The target is a MafI family immunity protein from Sphingobacterium.

Target sequence: MDFEEVNRILFFTKKENIIINTLKSLLSNALLLGVKMECKLIVEEYIKYNEFGLAFEHIVYELGENDIRITNEFYFDLKKIADLMEINEDEYRPMLLKLIS

Starting binder: MDLREVFRELADLRDSYPGFVADSDDFFDFDDFDLSGDPTVETAERLFRRFRRFRRPVIRALASDPSLRREFRRLAFPLSYRLFQVIRALEAA

Predicted structure:
């Protein structure tokens, strides 16, 4: 394994750790806002198996399904992880903007 | 639980949203799946990846219809999790 290959592996690992930590933080905040414990278990399982897209999408789904009120700060934290994961804002913005109180 | 039951429910969901898959490069074609034998991790993972390729474009295409988008998500995300659980169960066997 050459130096360039090692550097690529380290950069991907750092990005994954950022995504994991940010998703866990977002989930923790979503739980404080009223998302169910069942959602916590599902999202944590997705994160464990590197299904980061599904973890994100499931949080959005649960917020919208249960009409959970969110803050501007929560929305922008969510948008930051979506941008990192290259998720198009059209997937979540229309639903989540109407939940901001 | 049963991969065949999840497959049938995914087929029903696809057939309920035909207008959104007509132009997709990632066409979800059930003829590509042989479920006659015992389920395998590879078959379940392949179905999981194809359903993701179907689900995301539909969600984007429904951006202008929040009610229909919510209805689709209500059906699609529980199925995604059930298929995920089938894969984990097959891997544990």
């Amino acid at each position: 394994m050459d130096f360039e290959e090692v550097n690529r592996i380290l950069f991907f690992t750092k990005k994954e750790n950022i995504i994991i930590n940010t998703l866990k933080s977002l989930l923790s905040n979503a739980l404080l806002l009223g998302v169910k414990m069942e959602c916590k278990l599902i999202v944590e399982e997705y994160i464990k198996y590197n299904e980061f897209g599904l973890a994100f999408e499931h949080i959005v789904y649960e917020l919208g399904e249960n009409d959970i009120r969110i803050t501007n700060e929560f929305y922008f934290d969510l948008k930051k992880i979506a941008d990192l994961m290259e998720i198009n804002e059209d997937e979540y913005r229309p639903m989540l903007l109407k939940l901001i109180s | 639980m049963d991969l065949r039951e999840v497959f049938r429910e995914l087929a029903d969901l696809r057939d309920s949203y035909p207008g959104f898959v007509a132009d997709s490069d990632d066409f979800f074609d059930f003829d590509d799946f042989d479920l006659s034998g015992d389920p395998t991790v590879e078959t379940a993972e392949r179905l999981f990846r194809r359903f993701r390729r179907f689900r995301r474009p539909v969600i984007r295409a429904l951006a202008s219809d929040p009610s229909l988008r919510r209805e689709f998500r209500r059906l699609a995300f529980p199925l995604s999790y059930r298929l995920f659980q089938v894969i984990r169960a097959l891997e544990a066997a």

All structures and binding effects described here are computed, and none has been measured.

## Step 1: R69K and Y81W

The binder's Arg69 hydrogen-bonds to the backbone of target Asp90 and Glu91. Its Tyr81 lies against target Ile42 and Tyr46, hydrogen-bonding to Glu45 and Tyr46. Once R69K and Y81W are in the sequence, predicted affinity is about unchanged, so the starting design remains the parent, the best design so far.

Lys69 keeps only the Asp90 bond. Trp81 covers the same patch without the Glu45 bond, suggesting that another ring can serve here.

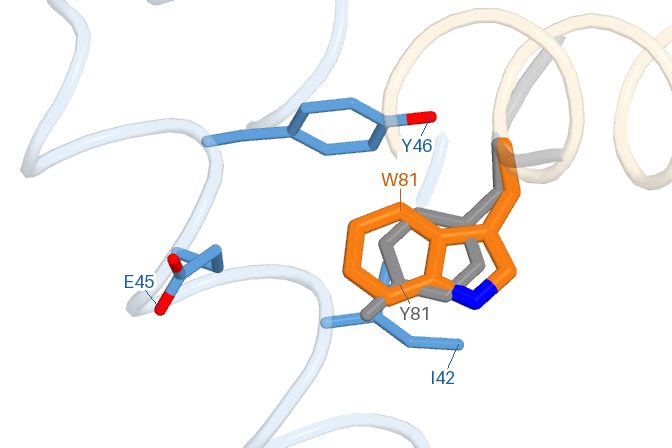
Y81W beside target Ile42, Glu45 and Tyr46, with the old side chain gray, the new one orange and target residues blue. Only one of the repeated predictions is pictured each time, with dashes for its possible hydrogen bonds; the text counts only contacts that most of the models share.

## Step 2: R73W and R88S

Binder Arg73 touches target Tyr61, Met95 and the Glu91 backbone, while Arg88 rests on target Tyr49. With R73W and R88S, the binder's predicted hold loosens sharply, and both are dropped.

No reliable bound structure emerges. A rigid tryptophan may fit poorly, or serine may be too short for Tyr49, but neither explanation can be checked.

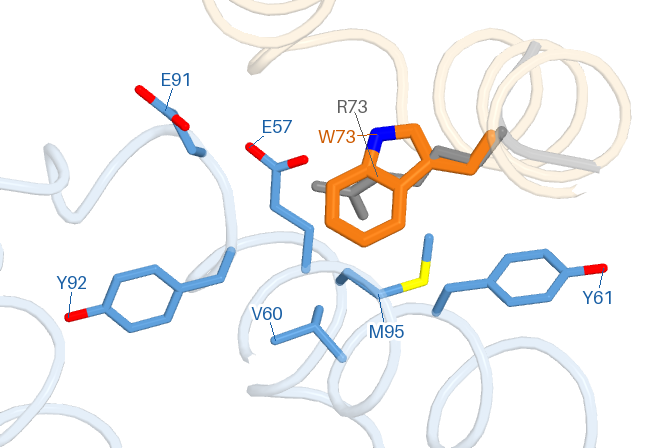
R73W among target Glu57, Tyr61, Glu91 and Met95.

## Step 3: R74N and F84M

Binder Arg74 forms a salt bridge with target Glu65, and Phe84 sits among target Glu45, Tyr46, Tyr49 and Glu51. By the model's reckoning, the R74N/F84M variant is a much weaker binder than the parent, which stays.

Its placement on the target is uncertain. Losing either the charge or the ring could be responsible.

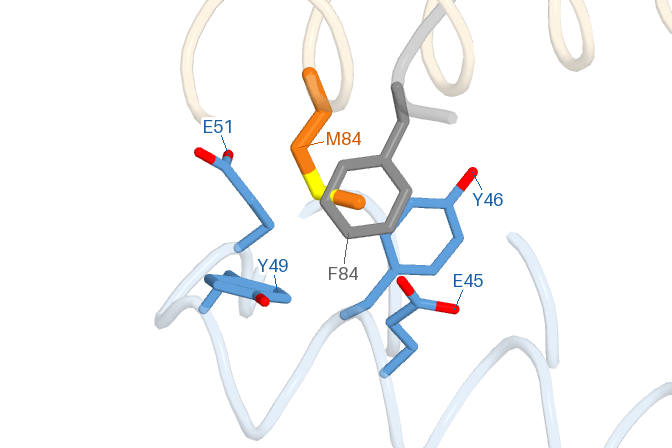
F84M near target Glu45, Tyr46, Tyr49 and Glu51.

## Step 4: R55E and R74L

Binder Arg55 and Arg74 pair with target Glu57 and Glu65, respectively. The computed affinity of the R55E/R74L variant comes out far behind the parent's, and it is discarded.

Glu55 puts a negative charge beside Glu57, while Leu74 touches Tyr61 and Glu65 with no charge to offer. Binder Arg70 also loses its bridge to target Asp67. Poorer charge matching is the likely cost, even though binder Arg52 now reaches Glu57.

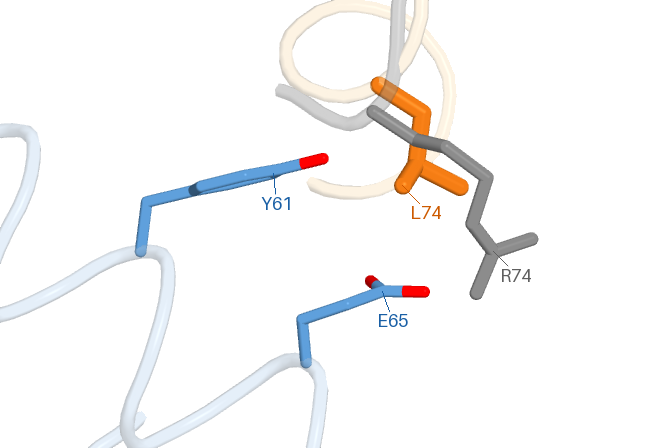
R74L next to target Tyr61 and Glu65.

## Step 5: R60F and F77V

Binder Arg60 makes a salt bridge with target Glu91, and Phe77 leans on target Glu57 and Tyr61. In the prediction, R60F and F77V together seem to help, and this variant becomes the parent.

Phe60 only grazes target Asn88, and binder Arg70 loses its Asp67 bridge. Val77, however, keeps both old neighbors and adds His58. A compact side chain may let the helices settle together, although this step cannot separate the two mutations.

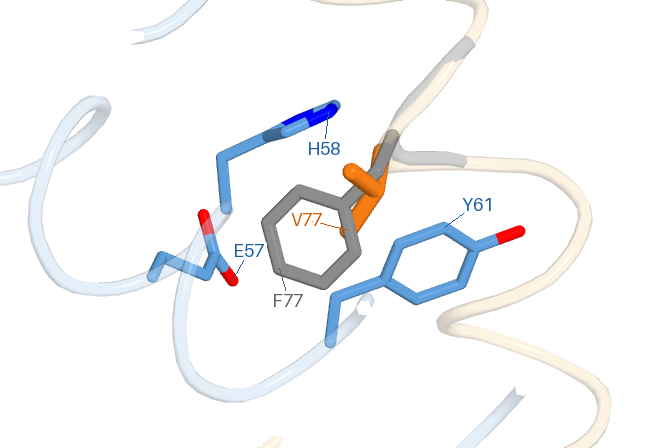
F77V against target Glu57, His58 and Tyr61.

## Step 6: R52A and R55H

Binder Arg52 and Arg55 bridge to target Glu51 and Glu57. When R52A and R55H are evaluated, the modelled binder is far looser than the parent, and neither is kept.

Ala52 makes only glancing contacts, and His55 touches target Leu54. The binder shifts, moving its Phe48 onto target Ile42 and Tyr46 and breaking its Arg56 bridge to Glu91. Removing two neighboring positive charges probably unsettles this helix.

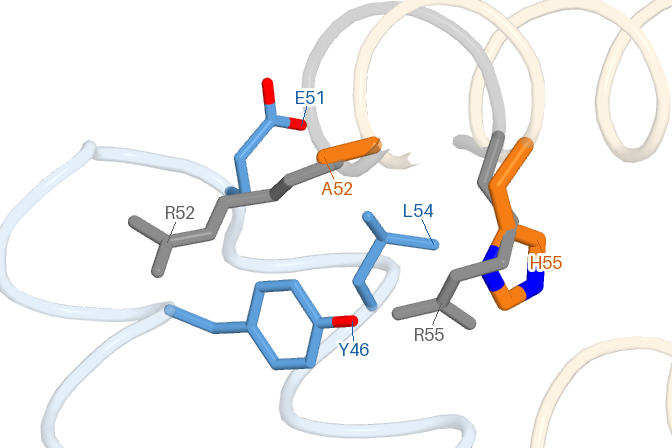
R52A and R55H near target Tyr46, Glu51 and Leu54, with the old binder laid onto the new pose.

## Step 7: R55N and R56L

Binder Arg55 pairs with target Glu57, and Arg56 with target Glu91. Once R55N and R56L are in place, expected affinity is much lower, so the parent stands.

Asn55 finds no stable partner, Leu56 merely rests against Glu91, and binder Arg52 loses Glu51. Neutral side chains appear to be poor replacements for these salt bridges on such an acidic surface.

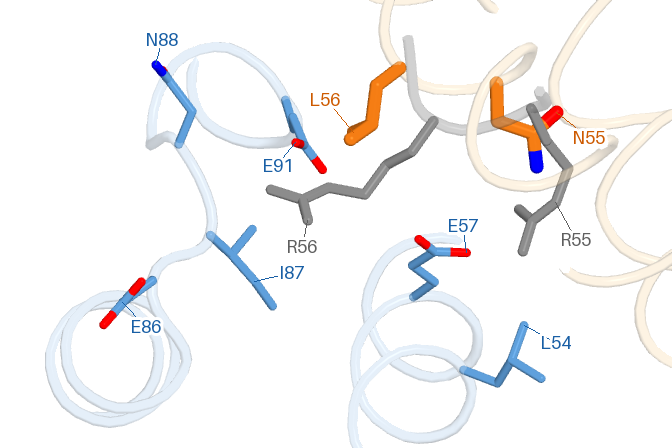
R55N and R56L near target Leu54, Glu57, Asn88 and Glu91.

## Step 8: R55M and Y81W

Binder Arg55 bridges to target Glu57, while Tyr81 meets target Ile42, Glu45 and Tyr46. With R55M and Y81W, the computed hold on the target loosens, and the pair is set aside.

Met55 has no lasting contact. Binder Arg73 takes up Glu57, but Arg74 loses Glu65. Trp81 sits as it did in the neutral step 1, so suspicion falls on R55M: methionine has much of arginine's reach without its charge.

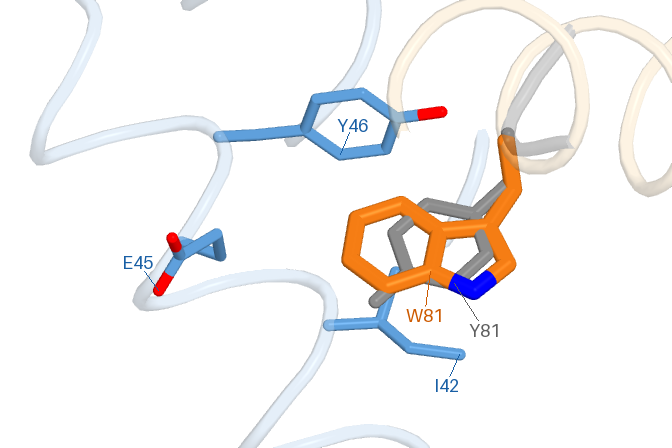
Y81W alongside target Ile42, Glu45 and Tyr46.

## Step 9: I59K and R73M

Binder Ile59 just brushes target Glu57, and Arg73 contacts target Met95 and the Glu91 backbone. The model rates the I59K/R73M variant a stronger binder than the parent, and both mutations carry forward.

Lys59 forms salt bridges with Glu57 and Glu91, while Met73 lies along Glu57 and Tyr61. Plausibly, lysine supplies charge between two acids while methionine fits flexibly against the tyrosine ring. Their separate contributions are unknown.

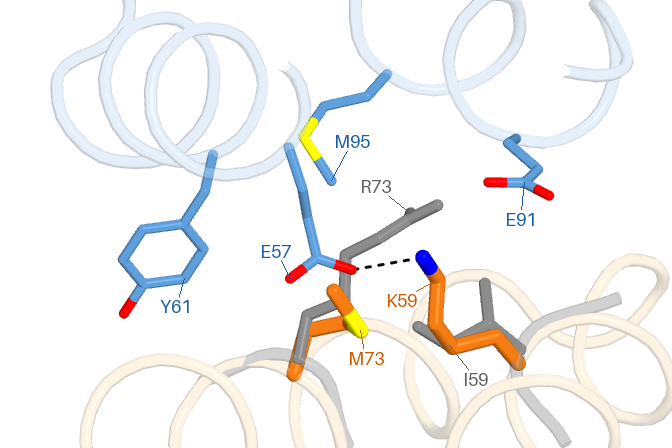
I59K and R73M with target Glu57, Tyr61, Glu91 and Met95.

## Step 10: R52D and R69F

Binder Arg52 bridges to target Glu51, and Arg69 touches target Glu91 and bonds to its backbone. Set against the parent, the predicted affinity of the R52D/R69F variant comes out ahead, making it the new parent.

Phe69 spreads over target Glu91, Pro94 and Met95, and burying the nonpolar proline and methionine is a likely source of the gain. Asp52 makes no consistent contact, but binder Arg49 takes over Glu51, which may explain why the charge reversal is tolerated.

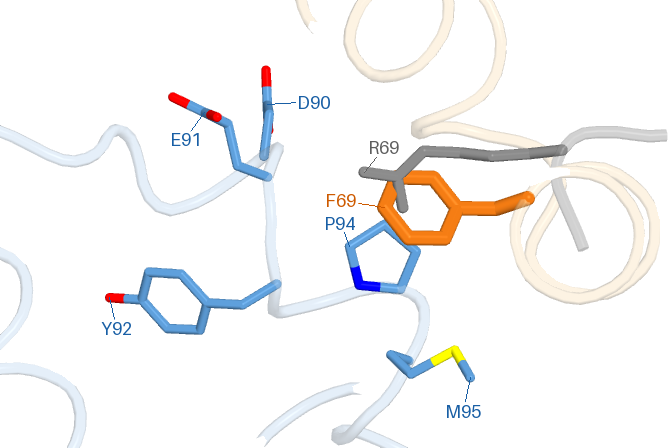
R69F beside target Glu91, Pro94 and Met95.

## Step 11: F69Y and R70K

Binder Phe69 covers target Glu91, Pro94 and Met95. Arg70 bridges to target Asp67, touches Met95 and bonds to the Gly64 and Glu65 backbone. The F69Y/R70K change seems to do little to modelled binding, and is not kept.

Tyr69 retains Pro94 and Met95 and adds backbone bonds to Asp90 and Glu91. Lys70 loses only the Glu65 bond. Keeping the ring and the charge apparently suffices.

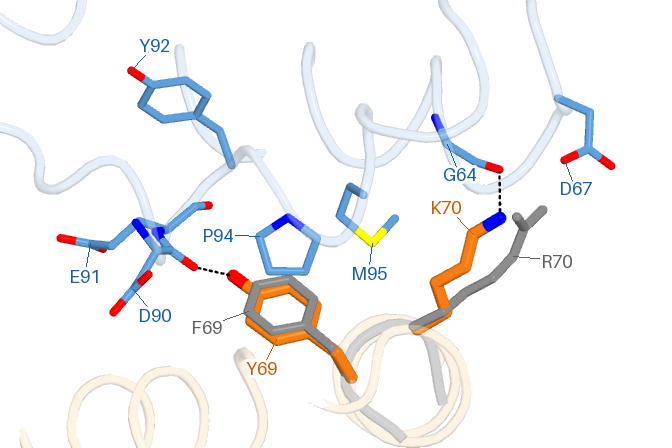
F69Y and R70K near target Gly64, Asp67, Asp90, Glu91, Pro94 and Met95.

## Step 12: F60R and Y81H

Binder Phe60 now lies across target Asn88, Asp90 and Glu91, while Tyr81 holds its Ile42, Glu45 and Tyr46 patch. Evaluating F60R with Y81H gives a binder predicted to be about as tight as the parent, which is retained.

Arg60 keeps those neighbors and restores the Glu91 bridge. His81 keeps Ile42 and Tyr46 but loses the Glu45 bond. Both positions seem tolerant, though a gain and a loss could be cancelling.

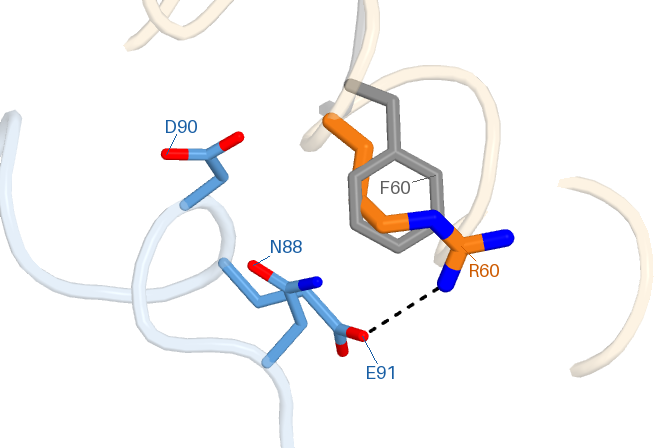
F60R against target Asn88, Asp90 and Glu91.

## Step 13: Y81H and Q85R

Binder Tyr81 hydrogen-bonds to target Glu45 and Tyr46, whereas Gln85 has no regular partner. With Y81H and Q85R in the sequence, computed affinity stays about level, and neither is adopted.

His81 still touches target Ile42 and Tyr46 but makes neither bond. Arg85 bridges to Glu45, perhaps just compensating.

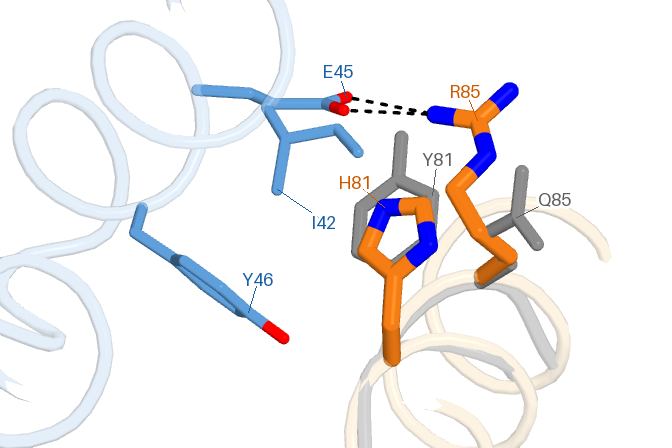
Y81H and Q85R near target Ile42, Glu45 and Tyr46.

## Step 14: V77F and Y81H

Binder Val77 nestles against target Glu57, His58 and Tyr61, and Tyr81 against Ile42 and Tyr46. With V77F and Y81H, the predicted grip weakens, so the parent is kept.

Phe77 adds target Leu54 to its neighbors, while His81 again lacks the Glu45 bond. Since Y81H appeared in two neutral variants, the bulk of Phe77 is the likelier cause, consistent with step 5. Touching more residues need not mean fitting better.

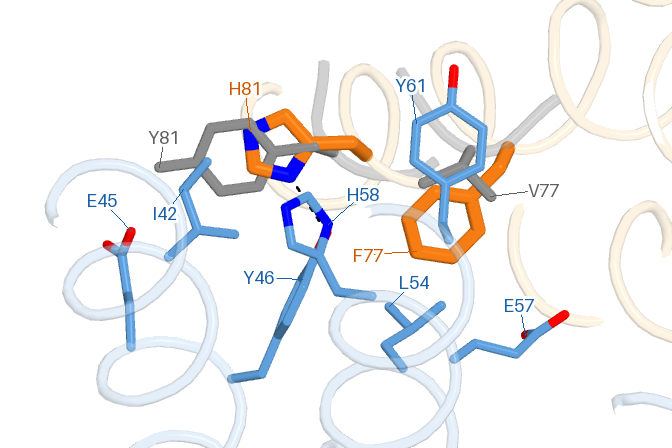
V77F and Y81H with target Ile42, Tyr46, Leu54, Glu57, His58 and Tyr61.

## Step 15: K59D and Y81H

Binder Lys59 bridges target Glu57 and Glu91, and Tyr81 bonds to Glu45 and Tyr46. By the model's estimate, the K59D/Y81H variant binds more weakly than the parent, and it is rejected.

Asp59 places a negative charge near both glutamates. His81 loses its hydrogen bonds, as it did in the neutral step 13, so repulsion is the more probable explanation.

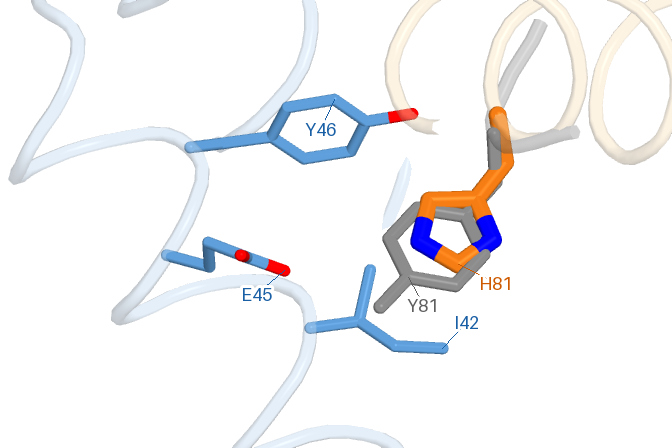
Y81H beside target Ile42, Glu45 and Tyr46.

## Step 16: K59N and E91D

Binder Lys59 pairs with target Glu57 and Glu91. The binder's own Glu91 lightly touches target Tyr49. The expected affinity of the K59N/E91D variant comes out roughly even, leaving the parent in place.

Asn59 hydrogen-bonds to target Glu91, and binder Asp91 has no persistent contact. Position 59 therefore seems able to manage with a neutral hydrogen-bond donor.

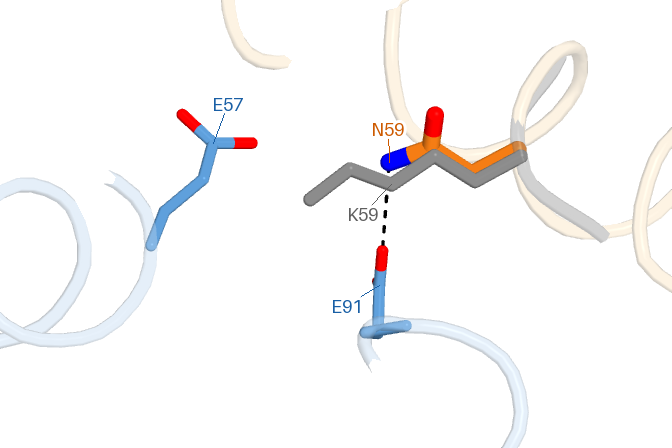
K59N near target Glu57 and Glu91.

## Step 17: F48H and F84W

Binder Phe48 rests on target Glu51 and Leu54, and Phe84 on Glu45, Tyr46, Tyr49 and Glu51. F48H and F84W seem to make little difference to predicted binding, and are not carried forward.

His48 only skims Leu54, and binder Arg49 loses its Glu51 bridge. Trp84 keeps all its neighbors except Glu51, so an aromatic ring against the two tyrosines may be what counts.

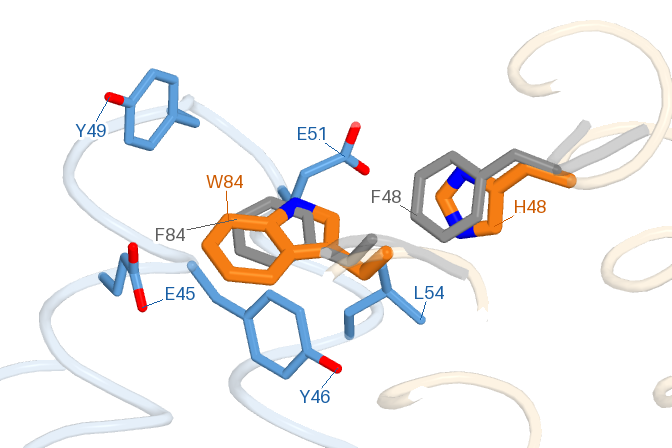
F48H and F84W with target Glu45, Tyr46, Tyr49, Glu51 and Leu54.

## What the target wants

The best design is the parent from step 10, carrying R52D, I59K, R60F, R69F, R73M and F77V. It is predicted to bind far better than the start, with a confidently modelled interface.

Final binder: MDLREVFRELADLRDSYPGFVADSDDFFDFDDFDLSGDPTVETAERLFRRFDRFRRPVKFALASDPSLFREFMRLAVPLSYRLFQVIRALEAA

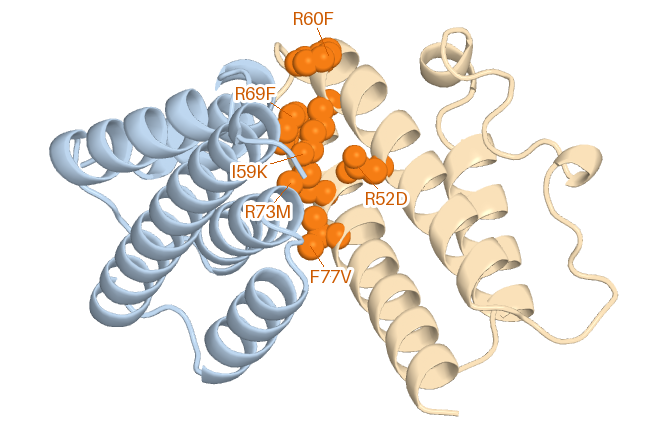
The whole final complex, with the target pale blue, the binder pale orange and side chains that differ from the start as orange spheres.

The predictions favor positive charges facing the target's acids. Binder Arg55, opposite Glu57, is the clearest case, since every variant replacing it fares worse. Arg56 opposite Glu91 and Arg74 opposite Glu65 also look worth keeping, although neither is changed alone. Position 70 accepts arginine or lysine for Asp67, and position 59 suits lysine or asparagine.

Between these charges, the predictions favor well-fitted nonpolar groups: phenylalanine or tyrosine at 69 over target Pro94 and Met95, methionine at 73 against Tyr61, and a small valine at 77 beside His58. Rings at 81 and 84 cover target Ile42, Tyr46 and Tyr49, with some freedom in the choice of ring. Positions 48, 60 and 85 appear more forgiving.

The predictions argue against acids at 55 or 59, removing neighboring arginines from the interface together, and a bulky ring at 77. Tryptophan at 73, serine at 88 and methionine at 84 are also suspect, though each appears only alongside another mutation.